# Design review: a minibinder for 6,7-dimethyl-8-ribityllumazine synthase

A phenylalanine near the target's C-terminus lay beneath the second helix of the starting binder, forming a hydrophobic patch with its neighbours. The target was 6,7-dimethyl-8-ribityllumazine synthase from Ichthyocystis, and the binder was 66 residues long.

Target sequence: MSERNFIRAEVPFDVSDLNLVVGVVTSRFNSDITLPLRDKCVDRLLSRGVSTSCLVHADVPGSLEISYALSLIAARQFPLDVMVAIGCVIRGDTFHFDVVAMQSSSSIYRVQEAQGVPVVNGILTTDNFQQASDRISRGDDFADCAIEMAFLRRFFSS

Starting binder: QVDPKELLELLRRPDVYAVIAKYVKKDGKKVEYRFYFLDKDGNELEKVEAELTYSELFDAFKKANQ

The two are predicted to dock like this:
């Protein structure tokens, strides 16, 4: 029986010499939230040394369309280290919210598994607009998560 | 401090179960890490520092996993 070596490596703040290629897919629905959220995420990536020329952007009408655009990027973009999904689903009066929230997140996991590229789920799912607005600053966390997953993946890719 | 070849030798030790790499500093293209090599019970086998490029870091781990 072989034993696996476990590794835990701290990620330096400055990752500019990694030349990370990051896909960013943004939903236009609730753009008062999603555009500032994307901008926060992108600004954080840039501040940590990701180049603007290494960002691959797409935008889509709504959160249910994010996974398809992620699949298109993963099929065409080489190299590709990580992707970030940016969206916002705010609860309404019907079961529709639950369908959109569950399916948009589930389909992102399927893309990640199918393409072998980590995807940060930055789709906010909240009960109201104010909760979503209060969470725009989480864009920094999504960027940091993306960098950490890209870094981890580099230890295992050939 | 150890160089990338010495780091690879430590990574290949059969009694090493886990490696923890703590970031120390980045100076230009070189990143200094402190590596802790642990056995399966979590006991520290070795503690070393290495100053590496990102390429040297990932290459050492990729070779150790081959």

That residue, target Phe155, met binder Leu57, Phe58 and Phe61, while nearby target Leu18 and Phe151 met binder Tyr54 and Phe58. The binder's first strand paired with the target backbone from Phe6 to Glu10. All structures and binding outcomes here were predicted, with no experiment behind them.

## I20W

I20W, in the first strand, left predicted binding about the same. Isoleucine had only grazed target Arg8, whereas tryptophan rested against it. The extra contact brought no evident benefit, and the starting binder remained the working design.

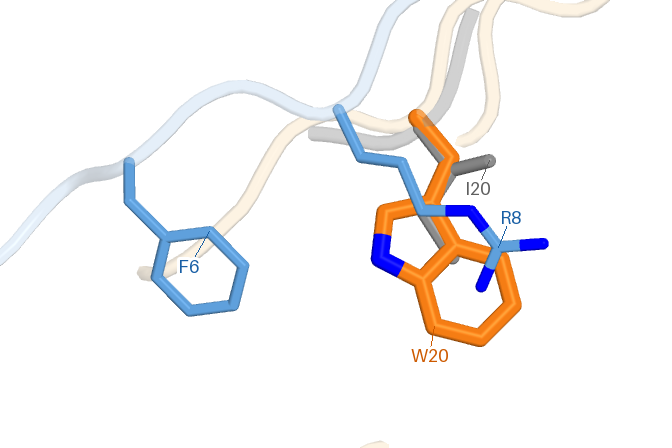
I20W beside target Phe6 and Arg8, with the old side chain in gray, the new one in orange and target residues in blue. These views use one predicted model apiece and draw its polar contacts as dashes; the text counts only contacts that most of the models share.

## D3T, I20T and Y23F

The candidate combining D3T, I20T and Y23F was superior by the score and became the working design. Binder position 3 still had no steady target contact, and position 20 still skimmed target Arg8. Binder Phe23 kept the tyrosine's backbone hydrogen bond to target Glu10 and its contact with Pro12, suggesting that the hydroxyl was dispensable. The contacts did not explain the gain.

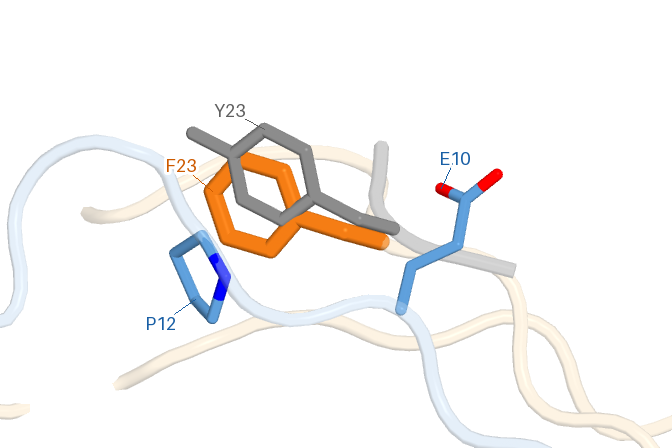
Y23F with target Glu10 and Pro12.

## G28N

The loop mutation G28N made no appreciable difference to the score and was not kept. Glycine and asparagine both lay at the fringe of target Asp17. A new hydrogen bond from binder Asn65 to the backbone of target Ser2 gave no net advantage.

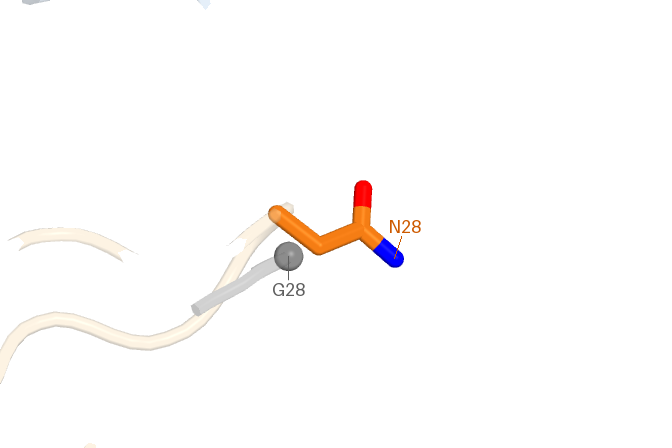
G28N, with no target residue near enough to draw.

## V19Y and K62M

With V19Y and K62M, predicted binding was far weaker, and both were discarded. The strand pairing slipped: binder Tyr19 bonded to the backbone of target Ile7, where valine had paired with Phe6 and Arg8, and binder Tyr17 moved from target Phe6 to Asn5. In the second helix, Met62 touched the target's tail but lacked the lysine's hydrogen bond to the Ser157 backbone. Either a crowded strand or the missing bond could have been responsible.

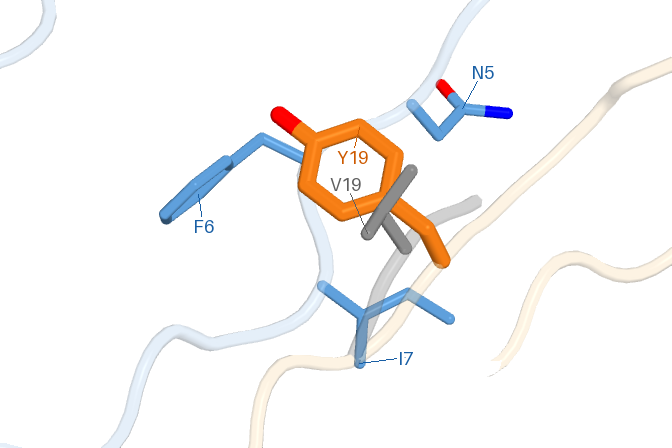
V19Y with target Asn5, Phe6 and Ile7.

## Y33L and Y54Q

Y33L with Y54Q was expected to hurt greatly and was rejected. The binder could no longer be placed reliably. Its Tyr33 had hydrogen-bonded to the backbone of target Glu10, and its Tyr54 had covered target Pro12, Asp17, Leu18 and Phe151 while bonding to the Asp14 backbone. Leucine has no hydroxyl and glutamine offers little hydrophobic surface, so both mutations were plausible causes.

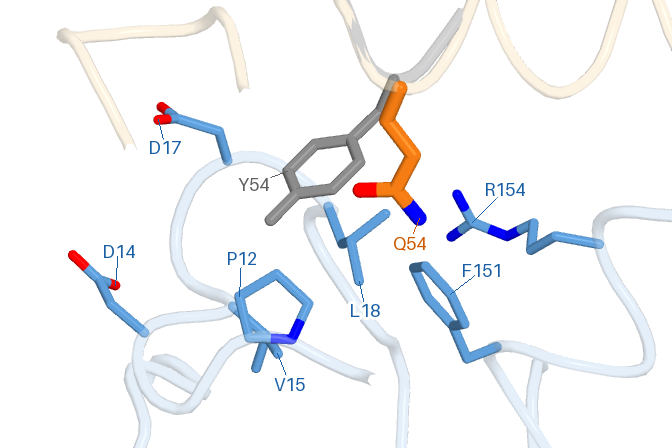
Y54Q overlaid on the earlier pose, near target Pro12, Asp14, Asp17, Leu18 and Phe151.

## N65S

N65S, at the end of the second helix, was neutral by the score and was not adopted. Asparagine had only brushed target Met1 and Phe156, and serine made no lasting contact, so there was probably little to lose.

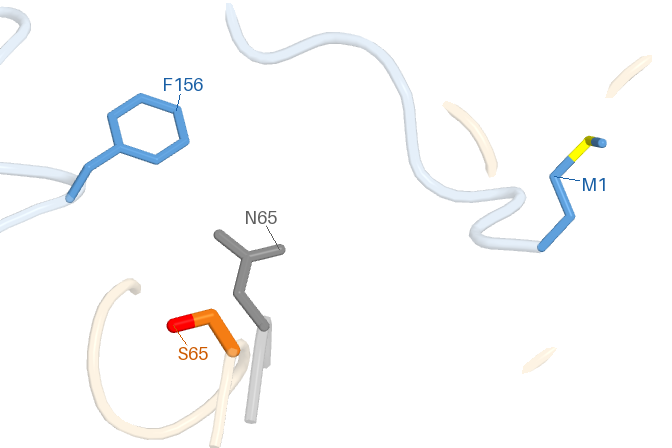
N65S with target Met1 and Phe156.

## V19Y, F23W and Y54A

The candidate carrying V19Y, F23W and Y54A was expected to be a far weaker binder and was dropped. No dependable bound arrangement emerged. It enlarged two residues on the pairing strand and removed the ring that had covered target Leu18 and Phe151, and these effects could not be separated.

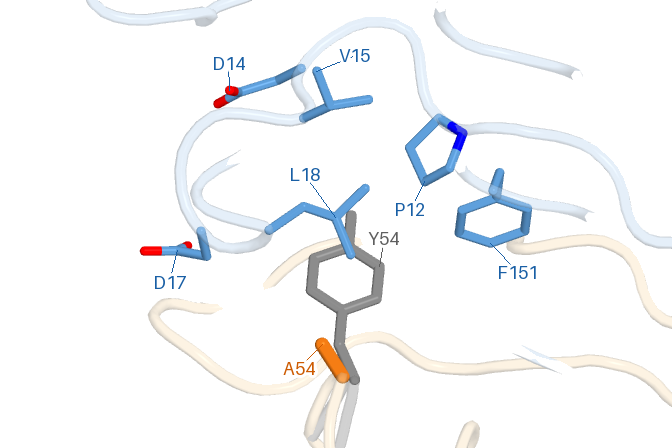
Y54A overlaid on the earlier pose, near target Pro12, Asp17, Leu18 and Phe151.

## Y17D

Y17D was predicted to stabilize the complex and entered the working design. This first-strand position kept its backbone pairing with target Phe6, while binder Val19 gained contact with target Ile7 and binder Tyr33 with target Pro12. A small acidic side chain may have suited the neighbourhood of target Arg4, although no salt bridge appeared.

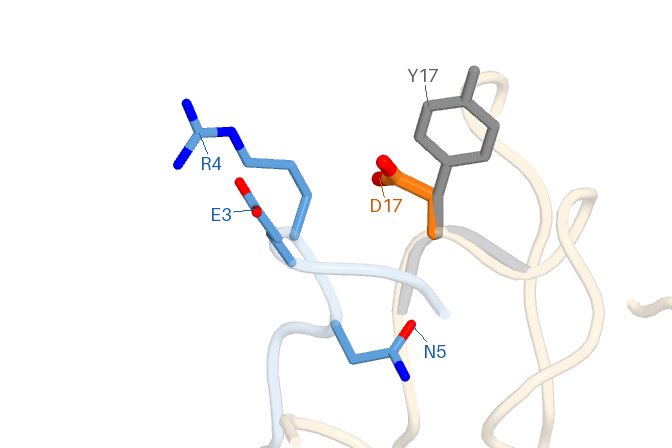
Y17D with target Glu3, Arg4 and Asn5.

## F58L, A64G and N65D

Together, the second-helix mutations F58L, A64G and N65D were far inferior by the score and were set aside. Binder Phe58 had reached target Leu18, Phe151, Arg154 and Phe155, but leucine fell short of Leu18 and Phe151. Binder Tyr54 also lost target Phe151, and binder Lys62 its bond to target Ser157. A new backbone bond from binder Gly64 to target Arg4 evidently did not make up for the looser fit.

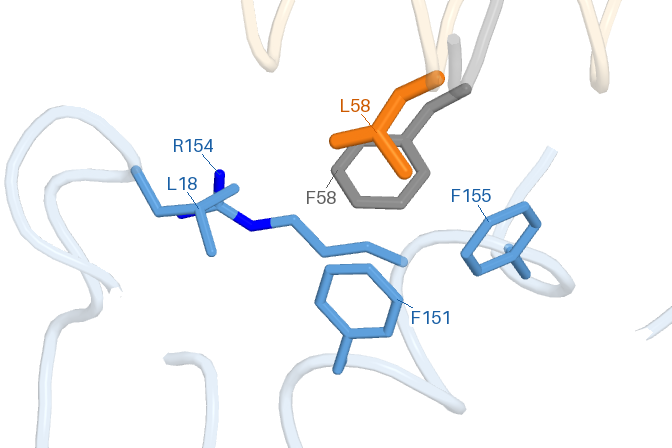
F58L with target Leu18, Phe151, Arg154 and Phe155.

## L57M and K62R

Predicted binding was stronger with L57M and K62R, and both joined the working design. Binder Met57 lay against target Phe155, as leucine had. Binder Arg62 kept the hydrogen bond to the backbone of target Ser157, added one to that of Arg154, and lay along Phe156, Ser157 and Ser158. Arginine's broad, positive tip can bridge exposed carbonyls at a helix end, a plausible explanation, although neither mutation was tried alone.

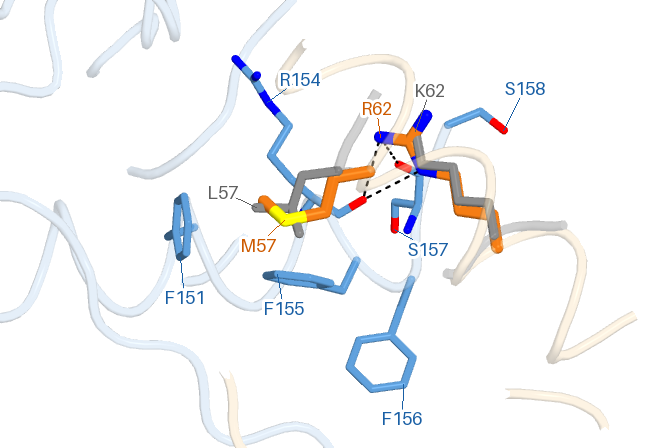
K62R and L57M with target Phe151 and Arg154 through Ser158.

## F58L

On its own, F58L was predicted to destabilize the complex severely and was rejected. Leucine again retained target Arg154 and Phe155 but lost Leu18 and Phe151, and binder Arg62 gave up its bond to the target Arg154 backbone. This isolated position 58, where the phenyl ring appeared necessary to span the hydrophobic patch.

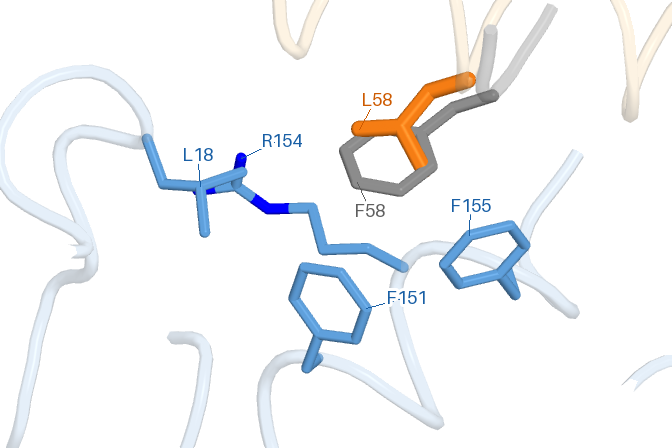
F58L among target Leu18, Phe151, Arg154 and Phe155.

## R12P and F58L

Pairing R12P with F58L gave far weaker predicted binding, and neither was kept. The complex could not be modelled with confidence. Binder Arg12 had made no steady target contact; proline may have disturbed the first helix, but F58L had already caused a large loss without it.

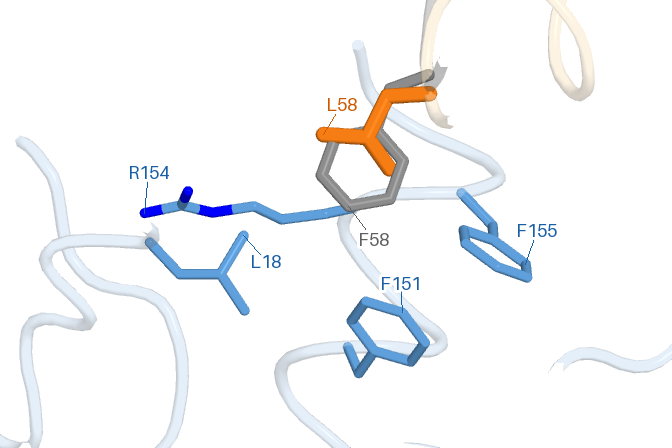
F58L facing target Leu18, Phe151, Arg154 and Phe155.

## R62D

R62D was expected to hurt substantially, so arginine stayed. Aspartate lost the hydrogen bonds to the backbone of target Arg154 and Ser157 and scarcely reached Ser158. A short carboxylate cannot donate to carbonyls, and it may also have been repelled by the target's C-terminus.

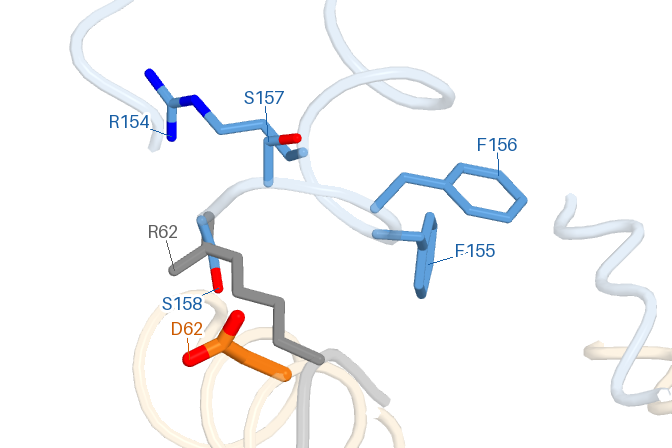
R62D with target Arg154 through Ser158.

## A18E

A18E, in the first strand, scored level with the working design and was not retained. Glutamate preserved alanine's contact with target Phe6 and added a salt bridge to Arg8. The cost of drawing both charges away from water may have cancelled the benefit.

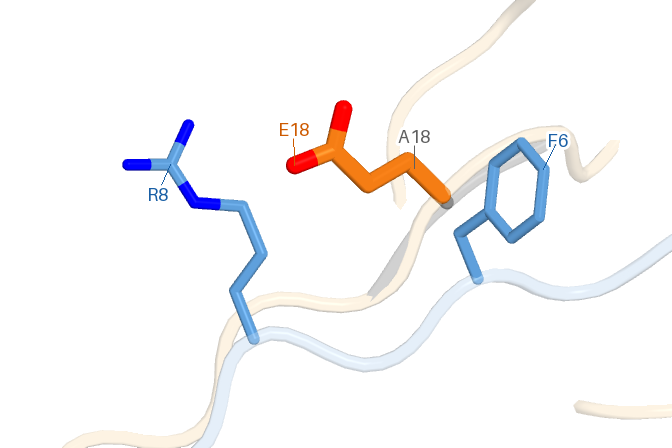
A18E with target Phe6 and Arg8.

## D17N, M57I and N65M

The candidate with D17N, M57I and N65M was expected to be a weaker binder and was dropped. Binder Asn17 leaned on target Arg4 and paired with Asn5 instead of Phe6. Binder Ile57 largely withdrew from target Phe155, while binder Met65 settled against target Phe156. The shifted pairing or the poorer cover of Phe155 could have accounted for the decline.

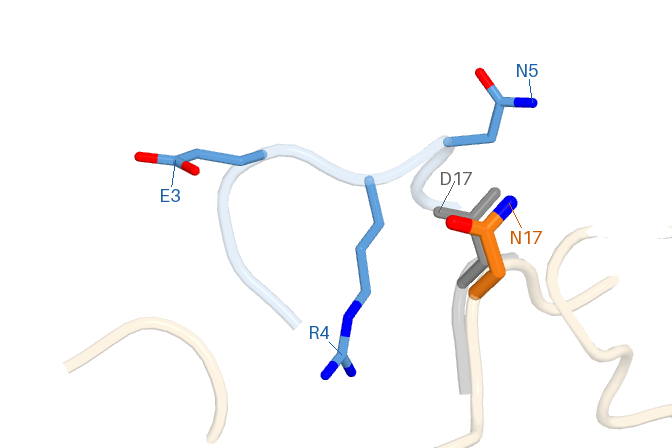
D17N with target Glu3, Arg4 and Asn5.

## A21P, F23K and F58W

A21P, F23K and F58W were together far inferior by the score and were discarded. No trustworthy placement was found. Proline removed the backbone NH from a position that had paired with target Arg8 and Glu10, lysine replaced the ring against target Pro12, and tryptophan may have overfilled the hydrophobic patch. Any of these could have contributed.

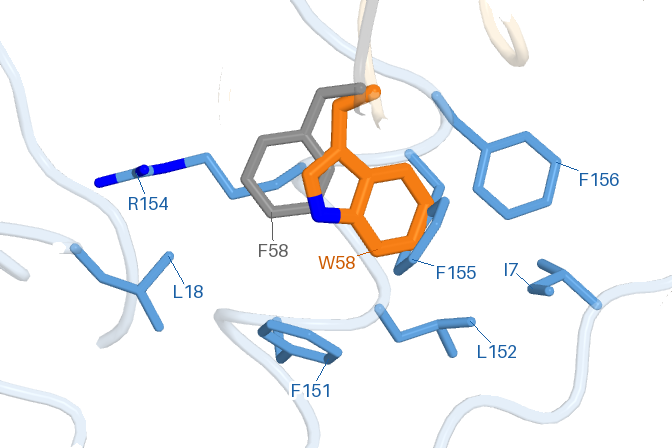
F58W overlaid on the earlier pose, near target Ile7, Leu18, Phe151, Arg154 and Phe155.

## L11A, A18E and Y54F

Predicted binding was essentially unchanged by L11A, A18E and Y54F, and the working design stood. Binder Ala11 kept the backbone bond to target Asn5 and binder Glu18 again formed a salt bridge with target Arg8, though binder Asp17 lost its pairing with target Phe6. Binder Phe54 still covered target Asp17, Leu18 and Phe151 and also reached Pro12, suggesting that the ring mattered more than the hydroxyl.

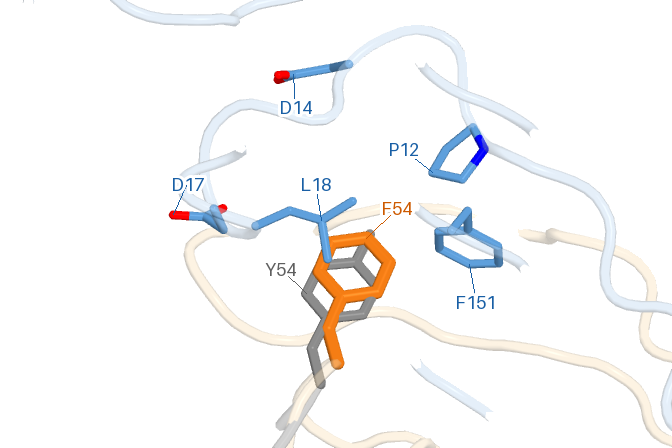
Y54F with target Pro12, Asp14, Asp17, Leu18 and Phe151.

## D27E and E51L

D27E with E51L was expected neither to help nor to hurt and was not carried forward. Consistent with that, neither of these binder strand positions had a steady target contact before or after mutation.

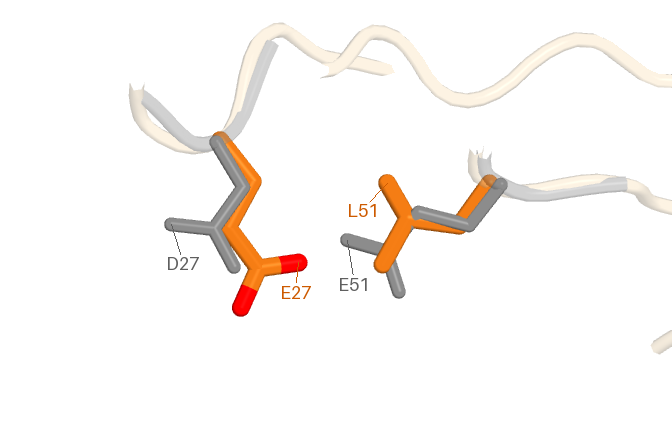
D27E and E51L, with no target residue near enough to draw.

## P14E, A21E and Y33H

The combination of P14E, A21E and Y33H was predicted to destabilize the complex greatly and was rejected. Its binding mode was uncertain. Binder Pro14 had only grazed target Arg4, but binder Ala21 had sat against target Ala9 within the strand pairing, where a larger, charged residue probably fitted poorly. Histidine may also have been too short to preserve binder Tyr33's bond to the target Glu10 backbone.

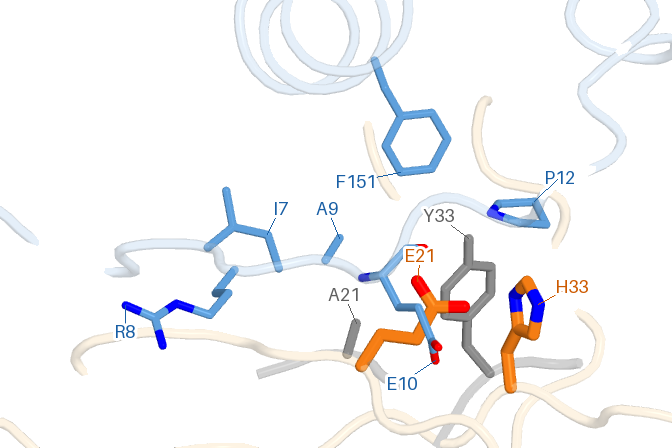
A21E and Y33H overlaid on the earlier pose, near target Arg8, Ala9, Glu10, Pro12 and Phe151.

## The resulting design: D3T, Y17D, I20T, Y23F, L57M and K62R

The best design overall was the one completed by L57M and K62R. It was far superior to the starting binder by the score, and its interface was predicted with confidence.

Final binder: QVTPKELLELLRRPDVDAVTAKFVKKDGKKVEYRFYFLDKDGNELEKVEAELTYSEMFDAFRKANQ

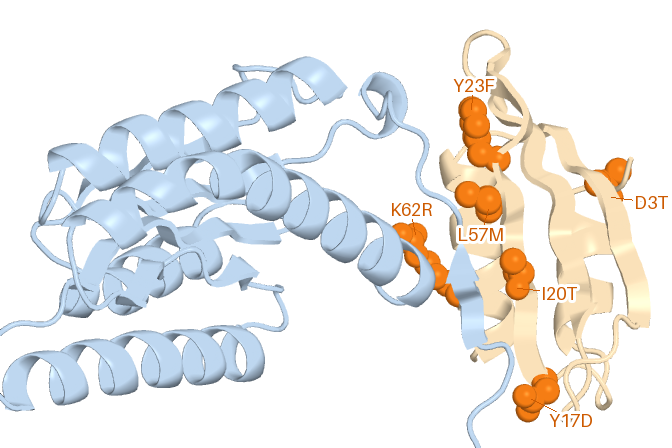
The final complex, with the target in pale blue, the binder in pale orange and side chains that differ from the start as orange spheres.

## What the predictions favored

The predictions favored a binder strand paired in register with target Phe6, Arg8 and Glu10 through binder positions 17, 19 and 21. Aspartate was preferred to tyrosine at 17, alongside compact Val19 and Ala21. Binder Phe23 rested on target Pro12, binder Tyr33 bonded to the target Glu10 backbone, and binder Lys26, never varied, formed salt bridges with target Asp14 and Asp17.

On the binder's second helix, they favored phenylalanine at 58 to span target Leu18, Phe151 and Phe155, and arginine at 62 to donate hydrogen bonds to the target's C-terminal backbone. Either tyrosine or phenylalanine appeared to serve at 54. Binder Met57 and the unvaried Phe61 completed the cover of target Phe155.

The clearest things to avoid were leucine at binder position 58 and aspartate at 62, each tested alone. Tyrosine at 19, proline or glutamate at 21, and loss of the ring at 54 were also suspect, though seen only in combinations. Extra contact with target Arg8, and mutations confined to the edges of the interface, offered no predicted gain.